The target was a molybdopterin oxidoreductase from Spirochaetaceae, possibly a single domain of it.

Target sequence: MIAENQRLIKLRTREDELTCIVCPIGCRMRITPEDGDLKVEGNRCKRGEIYAREEFSDPRRIVTATCALTGGEARRLSVKSSSGVPVDQIPRFLNALYELRIPAPVKSGDIIAENLGNSGVDLVSTMTVNAVAK

Starting nanobody, numbered sequentially along the chain: QVQLQESGGGSVQAGGSLRLSCVASGSISGIIITDWYRQAPGKQRELVAGITSSGYTIYGDFVKGRFTISRDNAKNTVYLQMDSLKPEDTAVYYCAALVRLPYGDPTDYWGHGTQVTVSS

In silico complex, binder last:
């Protein structure tokens, strides 16, 4: 499910439309880069403006995936990032994630890896997997 | 889950100053925006100030340079410095945070509020 995140990354690196998620109204905003500033149009409130500026300048996304699990009742472990991963670092984050081999048992909520891929963001299990009996 | 705890409220004479603090705990790395809102009795809640994780700030029109929002990342704390206070600033002040979730839309979390009273 990496393709969806990569598509969003491309949209964030240039002039684009952005839907405000600050409230249910969902204002359609346009962000135009200009020398030394950003022009934000279409917002109905001040909170929407700074949301747009934040999303344009430091876009981040929660990453969800599976990684390899050994010795468990399942062969894959469902995981998520502990917070938003900088969009430009997601490929490195995922590469590090796909190299992991996690031994069972694992509990939901366990920190699987700290600062994965030097992102400043941890990887967390979203499932509990018991070890298989000998 | 994010928990927000306000402090620094109290009573002060007109022209005085207060500094409000909002300490965040829990799953705080998903916070996009931290805001201060206020609500006087019988009035609608209104935005006072907001700050993003990258440091962009906004202020309500009534602030007119009197208040300053800031952030100390080491303490997971957002401050509201309130100067030149007027009786019209009397309200309960709430901290709020917009938090990015792994699934679904980002959601708001709210503190319990702290009372600010400005006497003439």
């Amino acid at each position: 499910m990496i393709a969806e995140n990569q598509r969003l990354i491309k949209l964030r690196t240039r002039e684009d439309e952005l839907t405000c998620i600050v409230c249910p109204i969902g204002c359609r905003m346009r962000i135009t880069p200009e020398d030394g500033d950003l022009k934000v149009e279409g917002n109905r409130c001040k909170r929407g403006e700074i949301y747009a500026r934040e999303e344009f300048s430091d876009p981040r996304r929660i990453v969800t995936a599976t990684c390899a699990l050994t010795g468990g009742e399942a062969r894959r472990l469902s995981v998520k990032s502990s917070s938003g991963v900088p969009v430009d670092q997601i490929p490195r984050f995922l590469n590090a994630l796909y190299e992991l081999r996690i031994p069972a048992p694992v509990k939901s909520g366990d920190i699987i890896a700290e600062n994965l891929g030097n992102s400043g963001v941890d990887l967390v299990s979203t499932m509990t997997v018991n070890a298989v009996a000998k | 889950q994010v928990q927000l705890q306000e402090s620094g409220g109290g009573s002060v004479q007109a022209g005085g100053s207060l500094r409000l603090s909002c300490v965040a705990s829990g799953s705080i790395s998903g916070i996009i925006i931290t805001d201060w809102y206020r609500q006087a009795p019988g009035k609608q809640r209104e935005l006072v100030a907001g700050i993003t994780s990258s440091g962009y700030t906004i202020y309500g029109d009534f602030v007119k340079g009197r208040f300053t929002i800031s952030r100390d990342n080491a303490k997971n704390t957002v401050y509201l410095q309130m100067d030149s206070l007027k009786p019209e600033d009397t309200a309960v002040y709430y901290c709020a945070a917009l938090v990015r979730l792994p699934y679904g839309d980002p959601t708001d979390y709210w503190g319990h509020g702290t009372q600010v009273t400005v006497s003439s």

All structures and effects on binding were computed, and none was measured.

The first candidate carried p.Ser53Arg in the nanobody's CDR2, where serine had hydrogen-bonded to target Glu54. Predicted binding was improved, and this became the baseline. Arginine formed salt bridges with target Glu54 and Asp58, which probably outweighed its closeness to the target's positive Arg60.

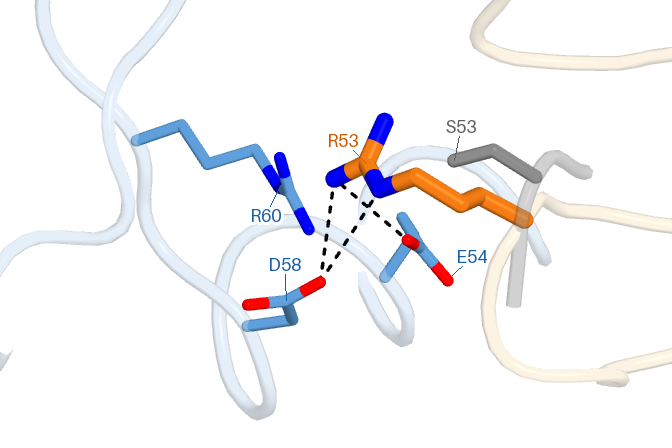
p.Ser53Arg with target Glu54, Asp58 and Arg60, showing the old side chain in gray, the new one in orange and target residues in blue. Each close-up shows one of several predicted models, with close polar atoms joined by dashes; the discussion ignores those that don't recur across predictions.

Next came p.Asp35Ile and p.Tyr56Leu. Asp35 in CDR1 had formed a salt bridge with target Arg47, while Tyr56 in CDR2 had lain against target Ile50, Arg53, Glu54 and Ser57. The pair ranked lower and was dropped. No reliable pose emerged, so the missing charge, the missing ring or both could have been responsible.

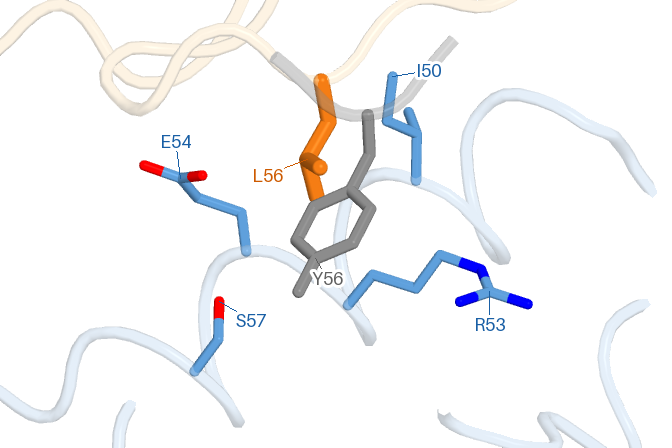
p.Tyr56Leu with target Ile50, Arg53, Glu54 and Ser57.

One candidate combined p.Arg53Ser, p.Ser54Asp, p.Val99Gly and p.Pro106Tyr. Arg53 and Ser54 had both engaged target Glu54; in CDR3, Val99 had no lasting contact and Pro106 rested on target Ile21. The result was a large predicted loss, with the binder's placement uncertain. Exchanging a positive charge for a negative one near an acidic patch may have contributed.

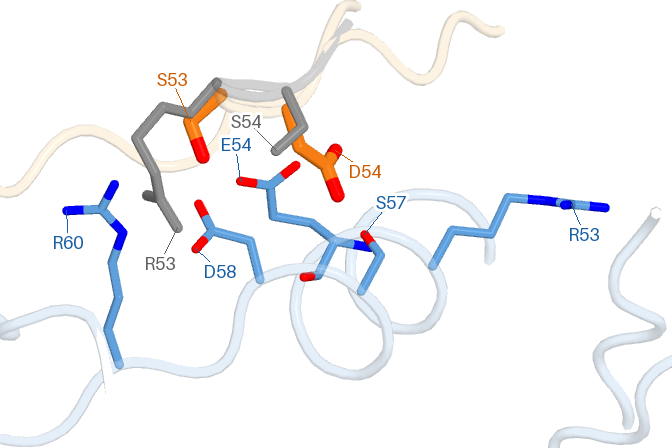
p.Ser54Asp and p.Arg53Ser, laid onto the earlier pose, with target Arg53, Glu54, Ser57, Asp58 and Arg60.

The substitution p.Gly104Asn altered a CDR3 residue with no persistent target contact. Predicted binding was essentially unchanged, and the baseline stayed. Asparagine found no steady partner either.

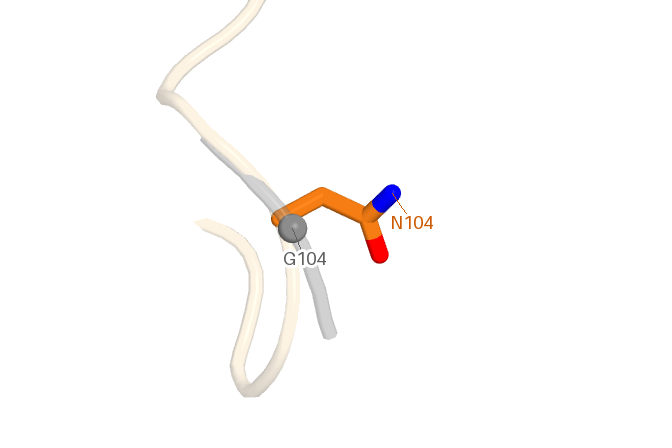
p.Gly104Asn, with the old binder laid onto the new pose and no target residue near enough to draw.

With p.Pro106Gly, CDR3 gave up the proline that had rested on target Ile21. This was expected to help and was carried forward. Glycine only grazed Ile21, but binder Arg100 now packed there, perhaps because the more flexible loop could settle differently.

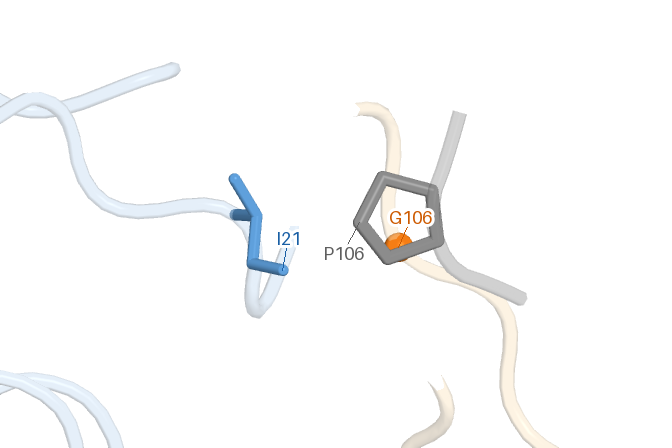
p.Pro106Gly with target Ile21.

The substitutions p.Asp35Val, p.Ser54Arg, p.Leu98Ile and p.Gly104Asn were tested together. Asp35 had paired with target Arg47, Ser54 had hydrogen-bonded to target Glu54, Leu98 had packed against target Val22, and Gly104 had brushed target Ile21. They were predicted to destabilize the complex greatly and were discarded. Without a dependable pose the cause stayed open, though removal of the Asp35 charge was again a suspect.

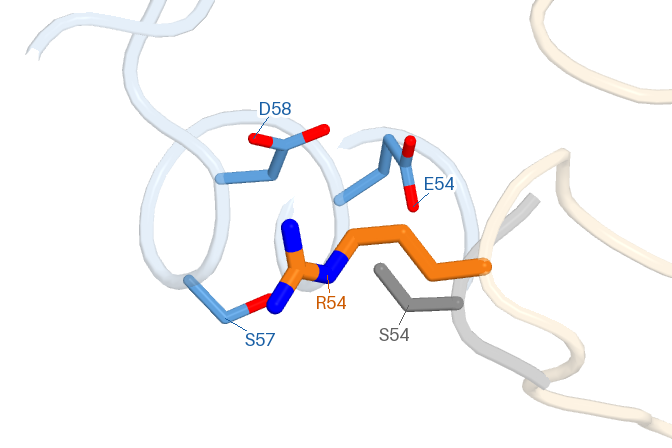
p.Ser54Arg with target Glu54, Ser57 and Asp58.

Another candidate held p.Ser29Ala, p.Ile58Arg, p.Arg100His and p.Pro102Leu. Ser29 and Pro102 had made only glancing contacts. Ile58 had packed against target Lys46, Arg47 and Ile50, and Arg100 had engaged target Ile21, Tyr51 and Glu55. It ranked far lower and could not be placed with confidence. Plausibly, Arg58 was repelled by the basic patch, or His100 could not maintain the salt bridge to target Glu55.

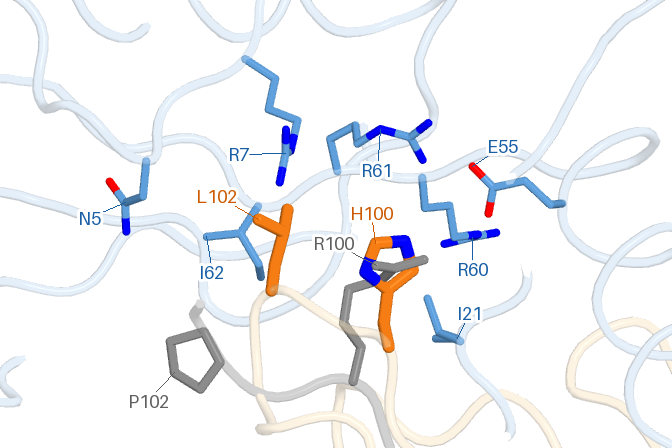
p.Arg100His and p.Pro102Leu with target Asn5, Arg7, Ile21, Glu55, Arg60, Arg61 and Ile62.

The following set was p.Ile32Thr, p.Tyr59Trp, p.Leu98Phe and p.Asp108Asn. Ile32 had lain on target Tyr51 and Leu98 on target Val22; Tyr59 had bonded through its backbone to target Lys46, and Asp108 had paired with target Arg47. Predicted binding was reduced, so the baseline stood. Trp59 kept the backbone bond, and Phe98 reached target Ile21, Val22 and Tyr51. However, Thr32 shifted to target Glu54 and Asn108 traded the salt bridge for hydrogen bonds, either of which may have been costly.

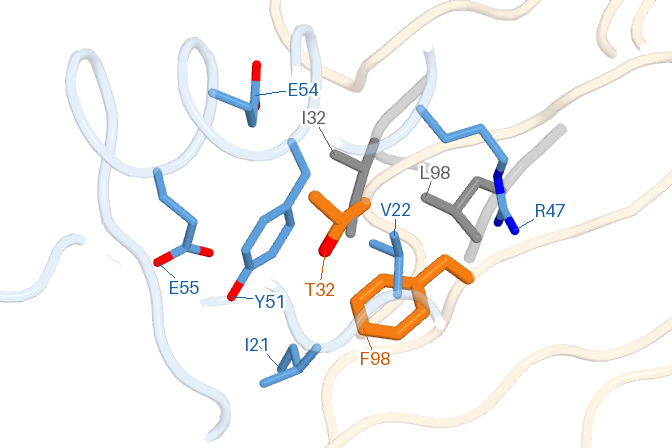
p.Leu98Phe and p.Ile32Thr with target Ile21, Val22, Arg47, Tyr51, Glu54 and Glu55.

In p.Pro102Ala, the CDR3 proline being replaced had only skimmed target Lys80. The candidate ranked about the same and was not kept. Alanine made no stable contact, suggesting that the proline contributed little in this design.

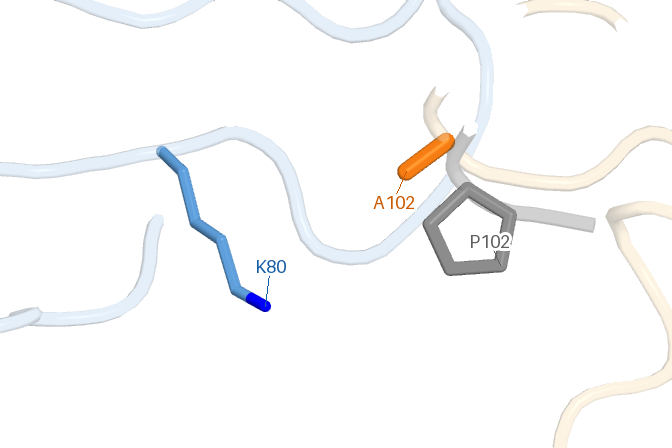
p.Pro102Ala with target Lys80.

Then p.Leu98Phe was paired with p.Asp108Glu, changing the CDR3 residues that met target Val22 and Arg47, respectively. The pair was expected to hurt and was set aside. Glu108 preserved the salt bridge, and Phe98 added contact with target Ile21, but binder Arg100 lost its own packing there. The ring may have crowded the loop, although neither candidate containing it tested it alone.

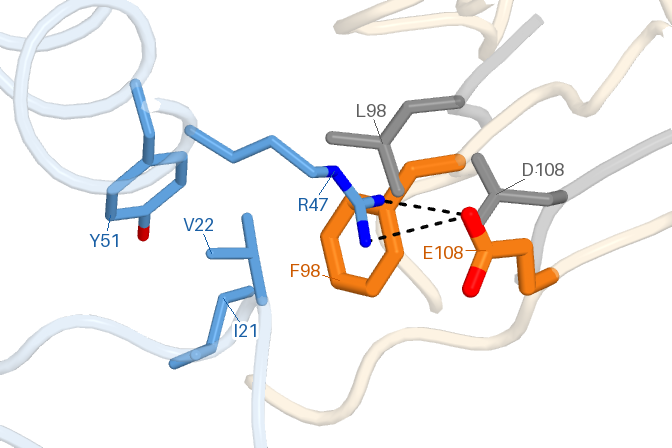
p.Leu98Phe and p.Asp108Glu with target Ile21, Val22, Arg47 and Tyr51.

A further candidate combined p.Gly30Asn, p.Tyr56Phe, p.Ile58Val and p.Gly104Asn. Gly30 and Gly104 had brushed target Ser83 and Ile21, respectively. Tyr56 had covered target Ile50, Arg53, Glu54 and Ser57, hydrogen-bonding to the last, and Ile58 had met target Lys46, Arg47 and Ile50. A predicted gain made this the baseline. Asn30 hydrogen-bonded to the backbone of target Ser82, Phe56 kept the ring's packing without the hydroxyl, Val58 no longer reached Arg47, and Asn104 stayed peripheral. Binder Arg100 left target Ile21 for Arg60 and Ile62, while binder Arg53 lost its salt bridge to Glu54. The new CDR1 and CDR3 contacts may have compensated, but no single substitution could be credited.

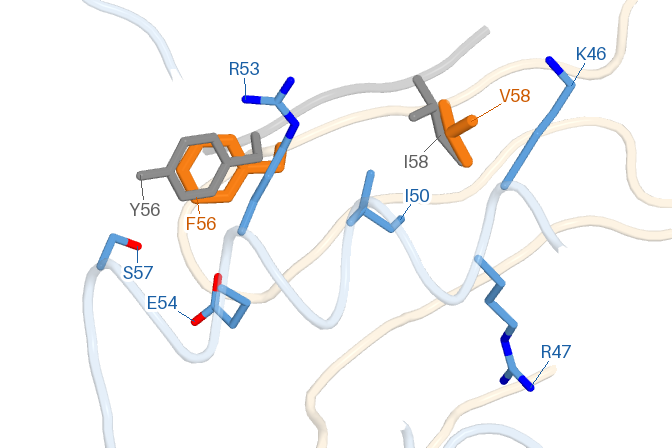
p.Tyr56Phe and p.Ile58Val with target Lys46, Arg47, Ile50, Arg53, Glu54 and Ser57.

The substitutions p.Ile32Leu, p.Gly50Asn, p.Arg53Met and p.Pro102Asn followed. Ile32 had packed on target Tyr51, Gly50 had grazed target Ile50, Arg53 had sat near target Arg60, and Pro102 had by now settled on target Ile62 and Thr64. Predicted binding was sharply reduced, and the set was rejected. No trustworthy pose was available to explain it, though disturbed hydrophobic packing was one possibility.

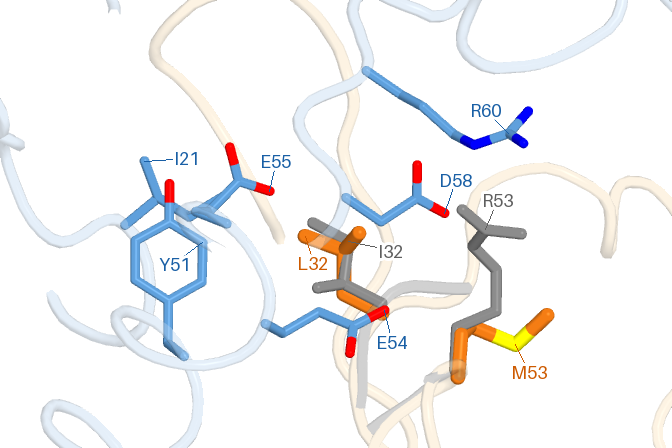
p.Ile32Leu and p.Arg53Met with target Ile21, Tyr51, Glu54, Glu55, Asp58 and Arg60.

On its own, p.Phe56Lys replaced the ring lying across target Ile50, Arg53, Glu54 and Ser57. It ranked lower, and phenylalanine was retained. Lysine gained a salt bridge to Glu54 and a hydrogen bond to Ser57 but lost Ile50. Broad ring packing apparently mattered more here than added polar bonds.

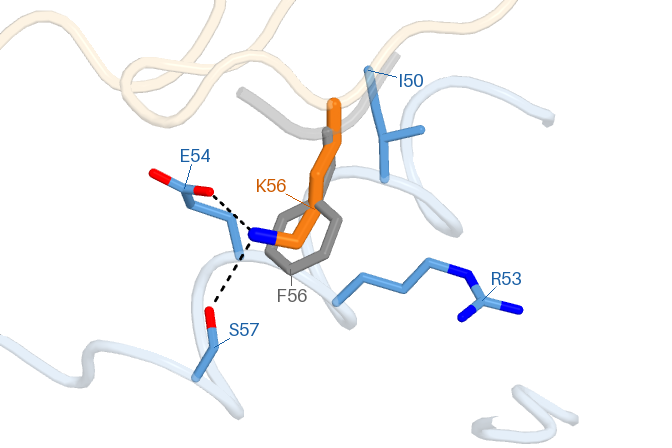
p.Phe56Lys with target Ile50, Arg53, Glu54 and Ser57.

The pair p.Asp35Arg and p.Ser54Thr changed the salt-bridge partner of target Arg47 and a hydrogen-bond partner of target Glu54. A large predicted loss left the baseline in place. The pose was unresolved; setting arginine against arginine seemed the likelier cause, though threonine's effect was not isolated.

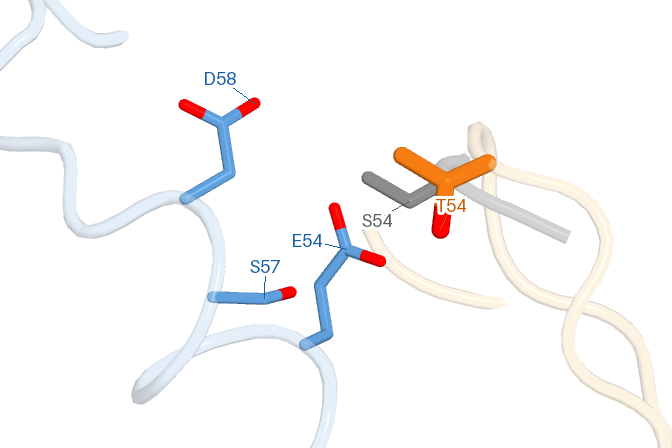
p.Ser54Thr, laid onto the earlier pose, with target Glu54, Ser57 and Asp58.

With p.Asn104Arg, the residue changed was one that lightly touched target Ile21, Tyr51 and Arg61. This was predicted to destabilize the complex and was not adopted. Arginine found no steady partner. Binder Arg53 regained its salt bridge to target Glu54, but Asn30 lost its bond to target Ser82 and Arg100 its hold on target Arg60, suggesting an indirect effect on the fit.

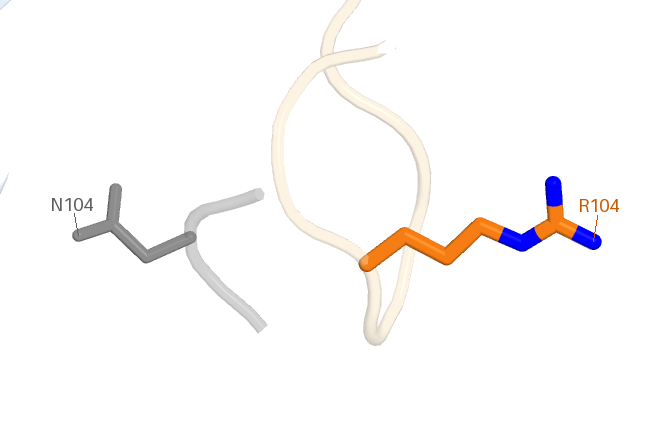
p.Asn104Arg, with the old binder laid onto the new pose and no target residue near enough to draw.

The substitution p.Asp105Ser removed a CDR3 charge in marginal contact with target Ile21. Predicted binding was about the same, and aspartate stayed. Serine made the same faint contact, so the charge seemed dispensable.

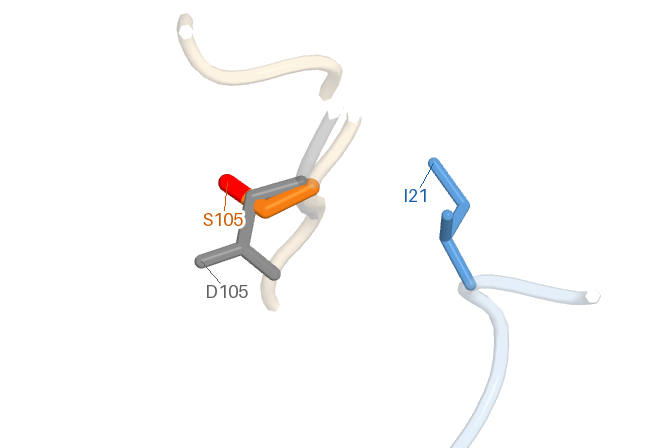
p.Asp105Ser with target Ile21.

In CDR2, p.Ser54Tyr and p.Phe56Ile replaced the serine bonded to target Glu54 and the ring spanning target Ile50 to Ser57. The candidate ranked far lower and was dropped. Tyr54 reached target Asp58 but kept only its backbone bond to Glu54, and Ile56 missed Ser57. Binder Asn30 also lost its bond to target Ser82, and Arg100 its packing on target Arg60 and Ile62, so the reshaped loop may have shifted the whole binder.

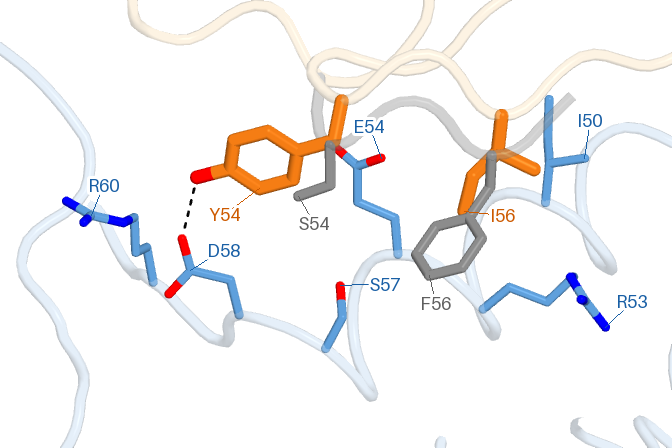
p.Phe56Ile and p.Ser54Tyr with target Ile50, Arg53, Glu54, Ser57, Asp58 and Arg60.

Another pairing was p.Ser29Asp with p.Ser54His. Ser29 had skimmed target Ser83, and Ser54 had bonded to target Glu54 through both backbone and side chain. Predicted binding was improved, and both were carried forward. Asp29 remained marginal, and Phe56 lost contact with target Ser57. His54 kept both hydrogen bonds while adding packing against target Glu54 and Asp58, making it the likelier contributor, although it was not tested alone.

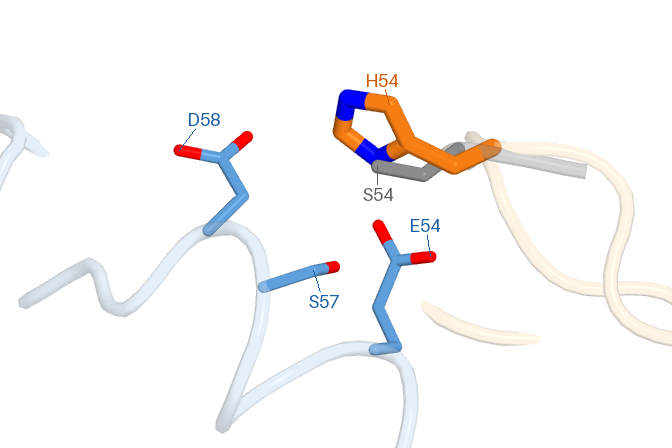
p.Ser54His with target Glu54, Ser57 and Asp58.

That candidate was the best overall, ranking far higher than the start, with a moderately confident predicted interface. It carried p.Ser29Asp, p.Gly30Asn, p.Ser53Arg, p.Ser54His, p.Tyr56Phe, p.Ile58Val, p.Gly104Asn and p.Pro106Gly.

Final sequence: QVQLQESGGGSVQAGGSLRLSCVASGSIDNIIITDWYRQAPGKQRELVAGITRHGFTVYGDFVKGRFTISRDNAKNTVYLQMDSLKPEDTAVYYCAALVRLPYNDGTDYWGHGTQVTVSS

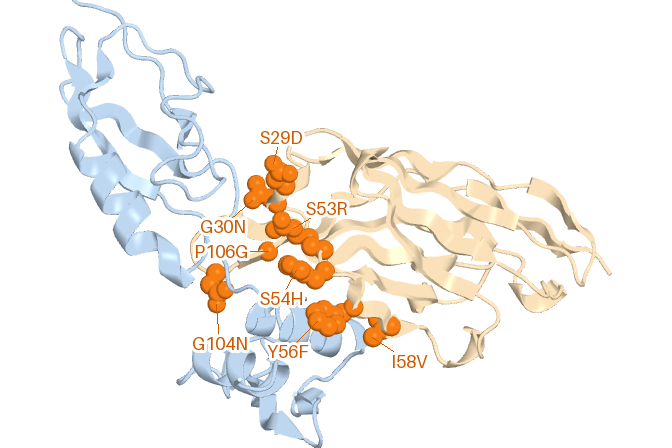
The whole final complex, with the target in pale blue, the binder in pale orange and side chains differing from the start as orange spheres.

The predictions favored a binder matched to the target helix running from Lys46 to Ser57. Its basic end was met by acidic binder residues, Asp35 and Asp108 for Arg47 and Asp61 for Lys46. Target Ile50 and Tyr51 suited the hydrophobic Ile32, Ile33 and Val58, together with an aromatic ring at binder position 56. Target Glu54 took hydrogen bonds from Thr52 and His54, and target Glu55 paired with Arg100. Around the helix, binder Asn30, Leu98 and Pro102 met target Ser82, Val22 and Ile62, respectively. Binder Arg53 and Gly106 each gave a predicted gain alone, although the contacts that came with them did not all persist.

The predictions disfavored lysine at binder position 56 and arginine at 104. Less certainly, since these changes always came with others, they argued against removing the charge of Asp35 or Arg100, placing an aliphatic residue at 56 or enlarging Leu98 to phenylalanine.